Target, an addiction module component from Maricaulis (possibly a single domain of it): MTKVDFEKALLDPAGTFDEPEDVVRNDALSREQKKEILERWQHDAEELVVASGEGMPGGGETQLRKVGKALDAV

Starting antibody Fv: VH: EVQLVQSGAELKKPGESLKISCKASGYRVDWDALVWVRQMPGEGLEWMGSILLRSSFTRYSLSFEGRVTFSVDKSTTTAYLQWSSLKVSDSAIYYCARLKTPSKGQYIFDPWGQGTLVTVSS VL: DIVMTQSPSSLSASVGDRVTITCRASQSISNDLNWYQQKPGKAPKVLIYAASNLQSGIPSRFSGSGSGSHFTLTISSLQPEDFATYYCQEYYNFESFTFGQGTKVEIK

Structure prediction before any mutation:
């Protein structure tokens, strides 16, 4: 069981987990904690898309798709 | 950009309660954490703890747990630092700051509020 | 507990001098160190993050170096507006965010 610092996970999901799916698989997190972390990750990914320019695949848009899939699985 | 505005200076007596504020404003600021930092007269900086504005999750440093209370009003994006019974040794400048992630795995306090001077004297 | 120790506690230097301030951690903290400047009567501001990254808007005469447990802040050519107290801060874990005790820089 991988213990997670919940405050760090909420403030820096990408610095805490390798992939959004790893949040879903983490048995130390409650369902609500997983949702909060992934919602923050979605916010971060949206900001990356804005900063890098609209419509460019790869960075923020790839992360947005992965976060969306993870949110649906919670 | 994010701005932090703190409540004004306080002159209090020992045993009184006090609640000081830090109002955050800026784009999506409700996703941020704020920290409280104490600076006693002529001394350095001490991290007191953090509060996440959106979740209200709080963490206190070991030195301050049980001695102060953090809270947040989500509707105004305002964080509060509160004492139930002030001591003379609580006299200090209290700063709030945003805990920012410039890149993953990197954490800074930026920006800072202007500070709130609290003077507790008989 | 991570203890952060700065040296010197204070120094006096002339405009144009090269100034070096050191910060030692009681354990390895990788590159998880920031430097802040605080002028009298003002809030601190960040100068350097992650040991060596210059914050936007900070003059290039400021630089940071080091890793592990030994870090330095260098001002390559001291200016009158650099009269301030400088603090290092570790962020190795979210449990302490310990500041060094500060280094006061005075202009001769």
């Amino acid at each position: 069981m991988t213990k997670v610092d919940f405050e760090k996970a909420l403030l820096d999901p990408a610095g805490t987990f390798d992939e959004p799916e790893d949040v879903v698989r983490n048995d130390a997190l409650s369902r609500e904690q997983k949702k909060e972390i992934l919602e923050r990750w979605q916010h971060d990914a949206e900001e990356l898309v804005v900063a890098s320019g609209e419509g460019m695949p790869g960075g923020g848009e790839t992360q947005l798709r992965k976060v969306g899939k993870a949110l649906d699985a919670v | 950009e994010v701005q932090l505005v703190q409540s004004g200076a306080e002159l209090k007596k020992p045993g009184e309660s006090l609640k000081i504020s830090c109002k955050a404003s800026g784009y999506r600021v409700d996703w941020d954490a704020l920290v409280w930092v104490r600076q006693m007269p002529g001394e350095g900086l001490e991290w007191m703890g953090s509060i996440l504005l959106r979740s209200s999750f709080t963490r206190y440093s070991l030195s301050f747990e049980g001695r102060v209370t953090f809270s947040v009003d989500k509707s105004t994006t305002t964080a509060y630092l509160q004492w139930s019974s002030l001591k003379v040794s609580d006299s200090a400048i209290y700063y709030c700051a945003r805990l920012k992630t410039p890149s993953k795995g990197q954490y800074i306090f930026d920006p800072w509020g202007q500070g709130t001077l609290v003077t507790v004297s008989s | 507990d991570i203890v952060m120790t700065q040296s010197p506690s204070s120094l006096s230097a002339s405009v144009g001098d090269r100034v070096t301030i050191t910060c030692r951690a009681s354990q390895s903290i990788s590159n998880d160190l920031n430097w802040y400047q605080q002028k009298p009567g003002k809030a601190p501001k960040v100068l350097i993050y992650a040991a060596s990254n210059l914050q936007s808007g900070i003059p290039s005469r400021f630089s940071g170096s080091g890793s592990g447990s030994h870090f330095t802040l260098t001002i390559s050519s001291l200016q009158p507006e650099d009269f301030a107290t400088y603090y290092c801060q570790e962020y190795y874990n979210f449990e302490s965010f310990t500041f060094g005790q500060g280094t006061k820089v005075e202009i001769k």

The site was mostly helical. One stretch ran from F6 to G15, with D5 and D12 in loops, and another from E36 to E47. At the start, CDR-H2, CDR-H3 and CDR-L3 met the first stretch, while CDR-H1 reached across to the second. Heavy- and light-chain residues are prefixed H: and L:, unprefixed residues belong to the target, and numbering is sequential along each chain. All structures and outcomes here were computed, not measured.

For H:F57->Y + H:R59->K, the predicted interface was likely on a par with that of the starting parent sequence, which was kept. H:Y57 lay against F6 and E7 as the phenylalanine had, and H:K59 repeated the arginine's salt bridges to D5 and E7. Preserving the ring and the positive charge apparently preserved the fit.

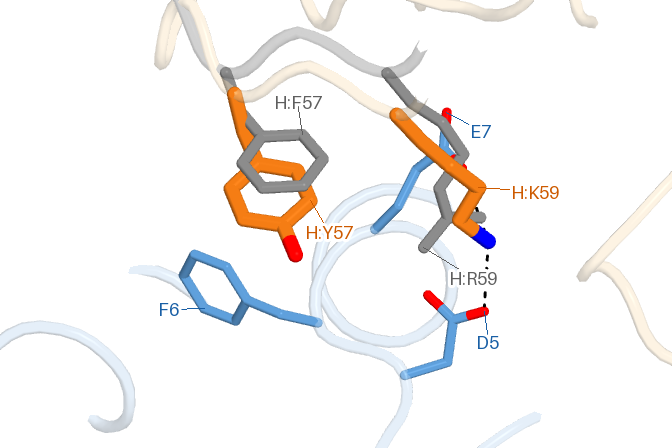
H:F57->Y and H:R59->K beside D5, F6 and E7, with old side chains gray, new ones orange and target residues blue. In every panel, a dashed line is a polar contact in that particular model; the text follows the consensus of the predictions, so the two can differ.

H:R59->N + H:K104->H was predicted to preserve affinity, and the parent sequence stayed. H:N59 traded both salt bridges for a hydrogen bond to E7. H:H104 still covered A14 and G15 and added a hydrogen bond to D12, while new contacts formed with K3 and V4. Either the charge at H:59 was dispensable or these gains offset its loss.

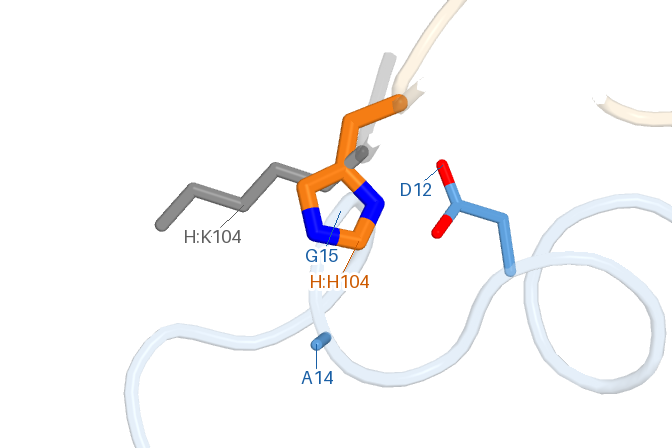
H:K104->H with D12, A14 and G15.

The design with H:W31->L + H:D32->R came out a far weaker predicted binder and was dropped. The tryptophan in CDR-H1 had rested against E39, R40 and H43, with a backbone hydrogen bond to R40; leucine held no lasting contact. H:R32 reached the backbone of L10 and L11 and paired with D44, but put a positive charge near R40. Neighboring H:Y27 and H:R28 also lost hydrogen bonds to E47 and H43. The missing ring and the repulsion were both plausible causes.

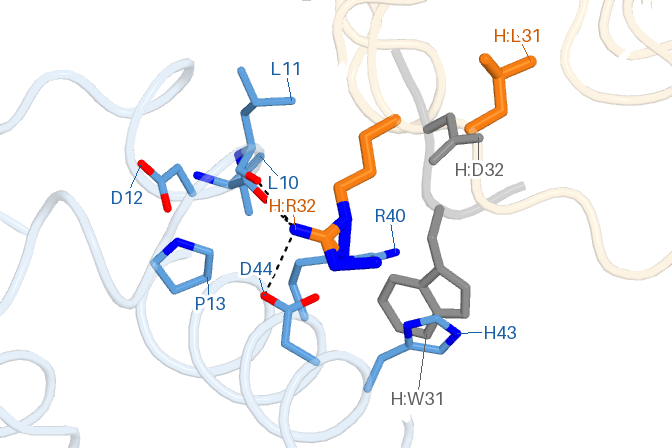
H:W31->L and H:D32->R among L10, L11, R40, H43 and D44.

With H:T101->S + L:F94->N, computed affinity sank far below that of the parent sequence. H:S101 still touched D12. In CDR-L3, the phenylalanine had lain across E7 and K8, whereas asparagine touched D5 and hydrogen-bonded to K8. H:F57 also left E7, and H:Y107 lost its hydrogen bond to D12. A small polar group may have been a poor replacement for a ring covering the carbon stems of charged side chains.

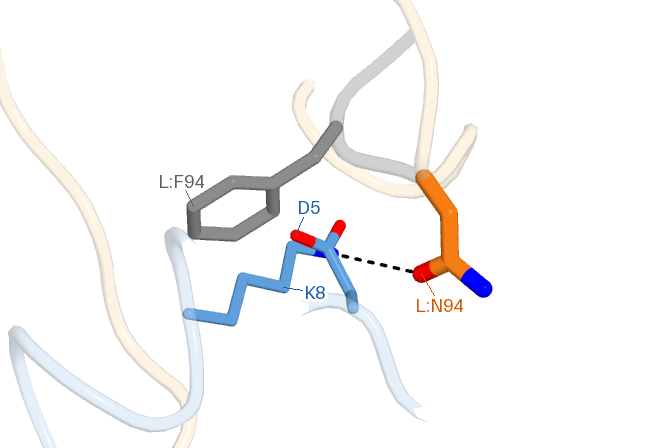
L:F94->N near D5 and K8, with the old binder superposed on the new pose.

The predicted interface for H:T101->S + H:K104->Y was likely worse than that of the parent sequence. H:S101 now only grazed D12, and H:Y104 covered A14 and G15 much as lysine had. Threonine's methyl group may have helped seat CDR-H3. Both designs with H:S101 declined, but neither tested it alone, and neither was kept.

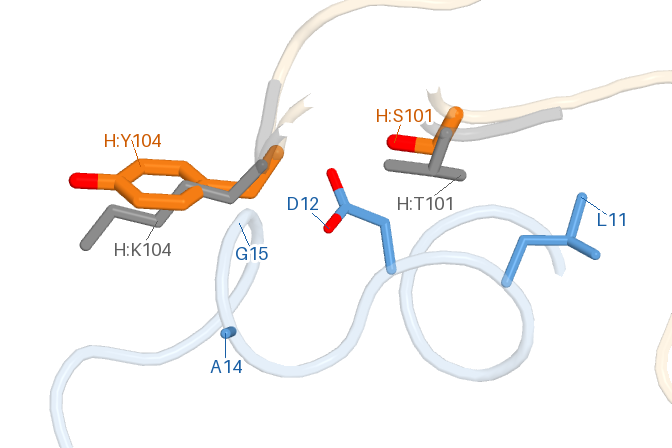
H:T101->S and H:K104->Y with L11, D12, A14 and G15.

H:W31->F + H:A33->S was predicted to reduce affinity and was set aside. Phenylalanine reproduced the tryptophan's contacts with E39, R40 and H43, and serine stayed on L11 while adding a hydrogen bond to E7. H:R54 gained a salt bridge to E39, and H:Y27 lost its hydrogen bond to E47. These contacts did not readily explain the decline.

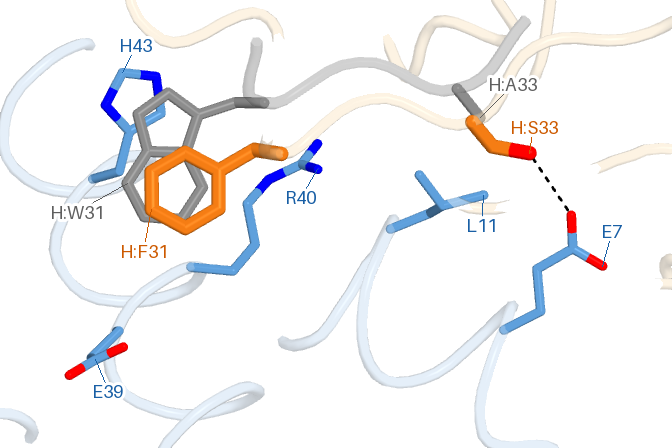
H:W31->F and H:A33->S with E7, L11, E39, R40 and H43.

The design with H:L52->H + H:G105->N was a stronger predicted binder and became the parent sequence. In CDR-H2, histidine kept the leucine's contacts with L10 and L11 but not E7. In CDR-H3, asparagine retained the glycine's backbone hydrogen bond to D12, while also hydrogen-bonding to K8 and touching G15. Elsewhere, H:D32 formed a salt bridge with R40, and H:T101 hydrogen-bonded to the L11 backbone. The added polar contacts may account for the gain, which could not be assigned to either substitution alone.

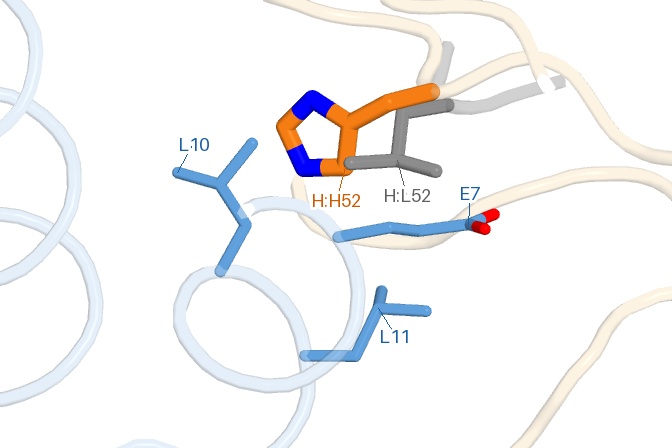
H:L52->H beside E7, L10 and L11.

With H:W31->Y + H:K104->R, computed affinity stayed about level, so the parent sequence was unchanged. Tyrosine held R40 and H43 but not E39, which paired with H:R54 instead. H:R104 touched A14 but not G15, and the H:Y27 hydrogen bond to E47 disappeared. A different aromatic ring at H:31 seemed tolerable.

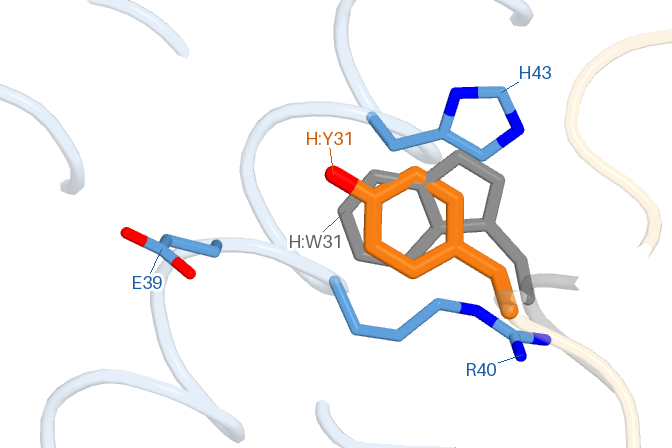
H:W31->Y against E39, R40 and H43.

For H:W31->Y + H:D32->I, the predicted interface was far worse than that of the parent sequence. Tyrosine made the same contacts as in the previous design, but isoleucine gave up the salt bridge to R40 and found no stable partner. The pose shifted, and H:A33 came off L11. Since the tyrosine had just been tolerated, losing the aspartate was the likelier cause.

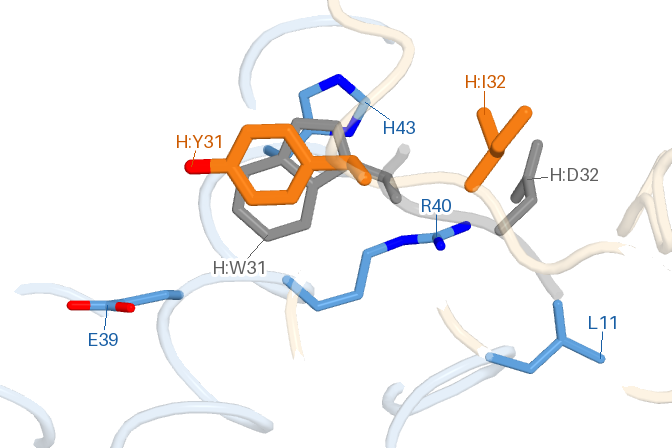
H:W31->Y and H:D32->I with L11, E39, R40 and H43.

H:A33->T + H:S50->H was predicted to lower affinity and was not kept. Threonine made only glancing contact with L11, where alanine had sat closely. H:H50 preserved the serine's hydrogen bond to E7 and also lay against it. However, H:H52 left L11, H:D32 lost R40, and H:Y27 lost its bond to E47. Two larger side chains may have crowded the space around E7 and L11.

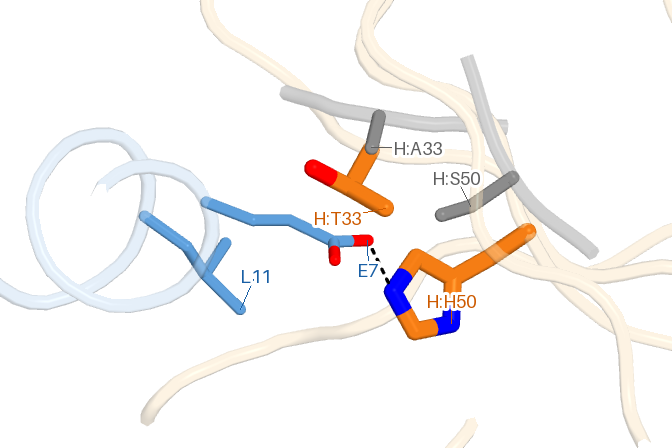
H:A33->T and H:S50->H next to E7 and L11.

The design with H:Y27->F + H:S50->R was a weaker predicted binder than the parent sequence. Without its hydroxyl, the ring at H:27 exchanged E47 for H43. H:R50 formed a salt bridge with E7, but H:R59 lost its own with D5, and contacts from H:R28 to H43 and from H:W31 to E39 lapsed. The arginine may have displaced existing interactions, though the two substitutions could not be separated.

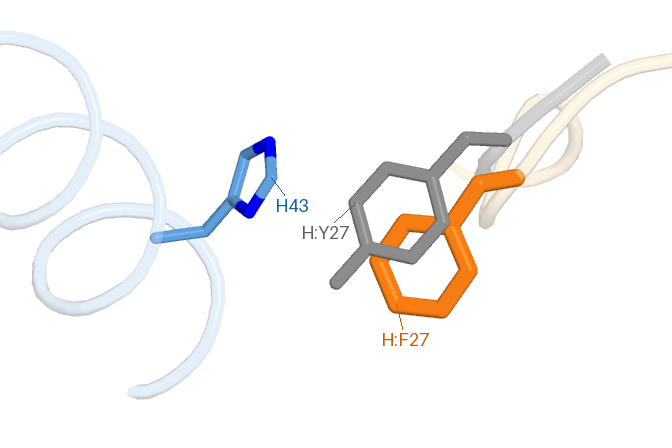
H:Y27->F near H43, with the old binder superposed on the new pose.

With H:W31->F + H:A33->S, now made alongside H:H52 and H:N105, computed affinity rose, and this design became the parent sequence. As before, phenylalanine kept the contacts with E39, R40 and H43, serine added a hydrogen bond to E7, and H:R54 paired with E39. H:H52 let go of L11, and H:N105 of K8 and G15. The same pair had been predicted to weaken the starting design, so its effect depended on the background. Possibly serine fitted better once H:52 no longer lay against E7.

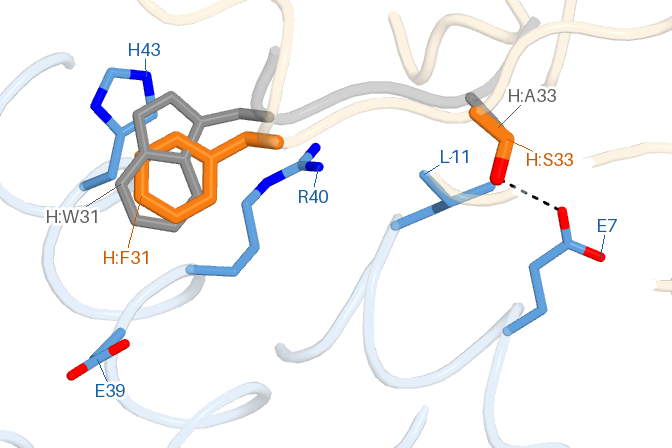
H:W31->F and H:A33->S with E7, L11, E39, R40 and H43.

The predicted interface for H:H52->F + H:T101->V was likely worse, and the parent sequence stood. H:F52 spread over E7, L10 and L11, where histidine had touched only L10. Valine lay against L11 and D12 but had no hydroxyl to bond to the L11 backbone. H:S33 lost both E7 and L11, and the salt bridge from H:D32 to R40 broke. The added nonpolar contact apparently did not repay the lost polar bonds.

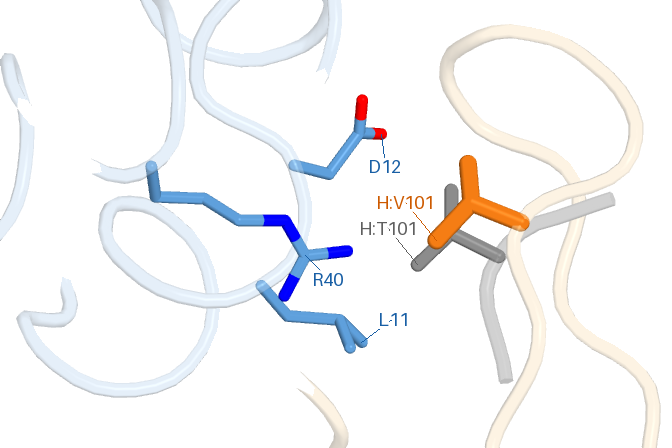
H:T101->V with L11, D12 and R40.

H:F31->A + H:H52->I was predicted to reduce affinity sharply and was dropped. Alanine merely brushed L10, L11 and R40, leaving the ring's broad contact with E39, R40 and H43 unreplaced. H:I52 kept L10 and added E7. Together with the earlier leucine design, this suggested that H:31 needed an aromatic ring.

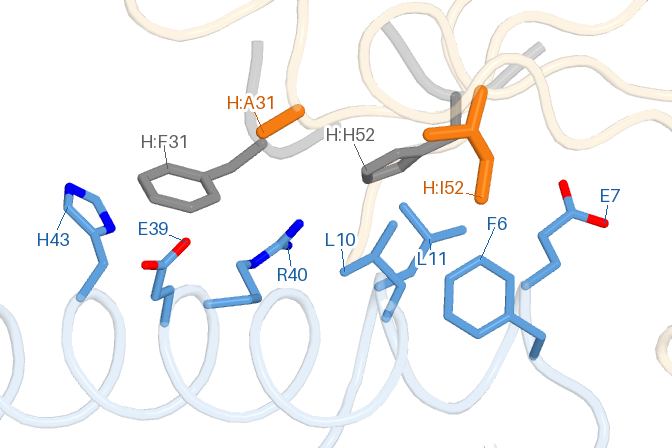
H:F31->A and H:H52->I with E7, L10, L11, E39, R40 and H43.

The design with H:S33->F + H:N105->H was a weaker predicted binder than the parent sequence. Phenylalanine covered E7, L10 and L11 at the cost of the serine's hydrogen bond. H:H105 kept the backbone bond to D12 and touched G15. H:R54 gained a salt bridge to E36, but H:D32 again lost R40, perhaps because its bulky new neighbor pushed CDR-H1 aside.

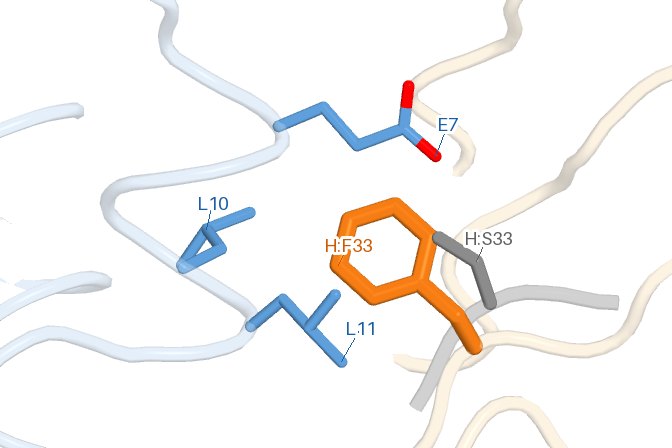
H:S33->F against E7, L10 and L11.

With H:F31->Y + H:S33->P, computed affinity fell far below that of the parent sequence. Tyrosine again held R40 and H43 without E39. Proline stayed on L11 but could not hydrogen-bond to E7, and H:T101 lost its bond to the L11 backbone. Tyrosine had been tolerated once in an earlier background, so proline, which also constrains the backbone, was the more suspect substitution.

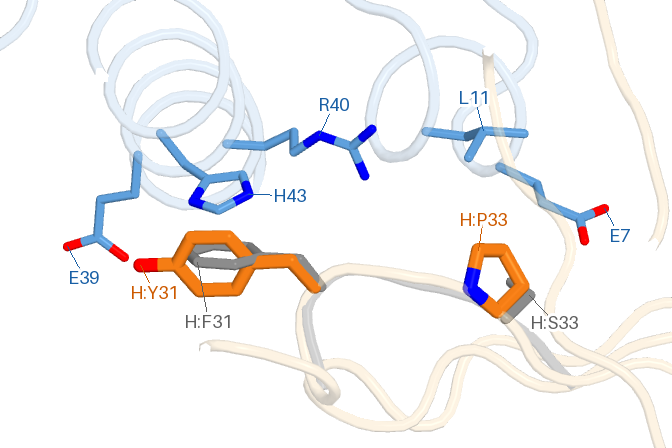
H:F31->Y and H:S33->P with E7, L11, E39, R40 and H43.

For H:F31->D + H:S33->N, the predicted interface was far worse than that of the parent sequence. No reliable pose emerged, so the new contacts could not be read. Aspartate removed the ring and would have brought a negative charge near E39, while asparagine enlarged the side chain beside E7 and L11. Either could have contributed.

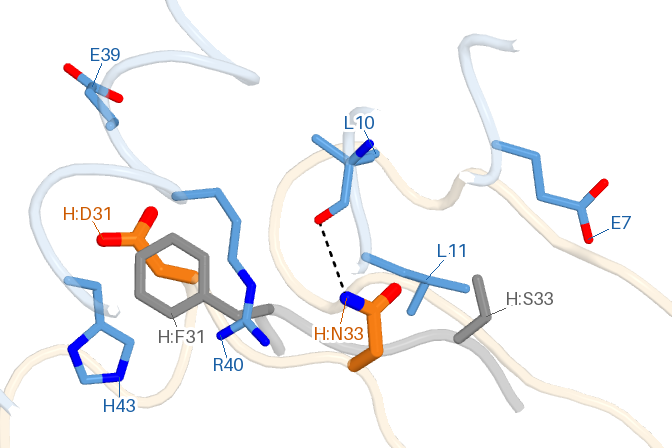
H:F31->D and H:S33->N with E7, L10, L11, E39, R40 and H43.

H:R54->D + H:L99->S was predicted to cut affinity severely and was not kept. This binder could not be placed with confidence either. In the parent sequence, H:R54 had paired with E39 and H:L99 had lain against L11. Reversing the charge next to a glutamate and removing nonpolar cover from a leucine were both plausible causes.

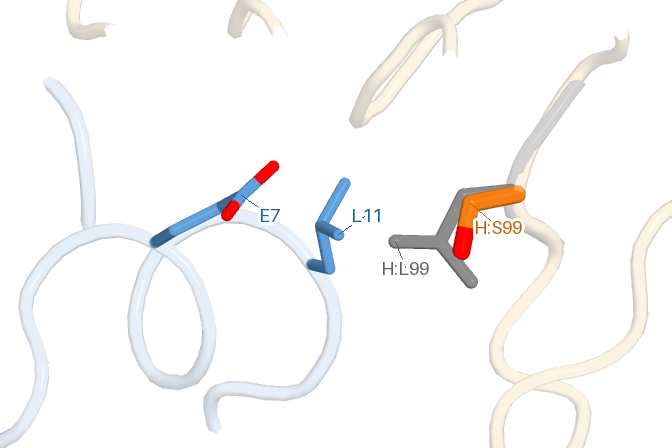
H:L99->S near E7 and L11, with the variant superposed on the earlier design's pose.

The best design overall carried H:W31->F + H:A33->S + H:L52->H + H:G105->N. Its interface was modelled with confidence, and it was predicted to bind far better than the starting design.

Final sequence: VH: EVQLVQSGAELKKPGESLKISCKASGYRVDFDSLVWVRQMPGEGLEWMGSIHLRSSFTRYSLSFEGRVTFSVDKSTTTAYLQWSSLKVSDSAIYYCARLKTPSKNQYIFDPWGQGTLVTVSS VL: DIVMTQSPSSLSASVGDRVTITCRASQSISNDLNWYQQKPGKAPKVLIYAASNLQSGIPSRFSGSGSGSHFTLTISSLQPEDFATYYCQEYYNFESFTFGQGTKVEIK

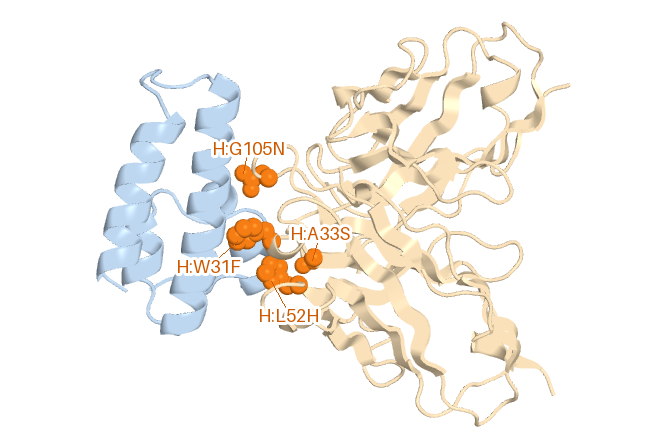
The final complex, with the target pale blue, the binder pale orange and side chains that differ from the start as orange spheres.

On the E39, R40 and H43 surface, the predictions favored an aromatic ring at H:31, best phenylalanine in the final background, with H:D32 opposite R40 and H:R54 opposite E39. Around E7, L10 and L11, they favored small hydrogen-bonding serines at H:33 and H:50, histidine at H:52, and nonpolar cover from H:L99 and L:F94. Near D12, they favored H:T101, whose hydroxyl could reach the L11 backbone, with H:N105 and H:Y107 hydrogen-bonding to D12 itself. H:57, H:59 and H:104 looked more permissive, although the design with tyrosine at H:104 declined.

The predictions disfavored a nonaromatic residue at H:31, loss of the acid at H:32, bulk or proline at H:33, larger side chains at H:50, and small polar replacements at H:99 or L:94. Extra contacts did not make up for breaking the salt bridge to R40. Every substitution was tested in a pair, so these preferences remain inferences, and a pair that fared poorly in one background can deserve another test once its neighbors have changed.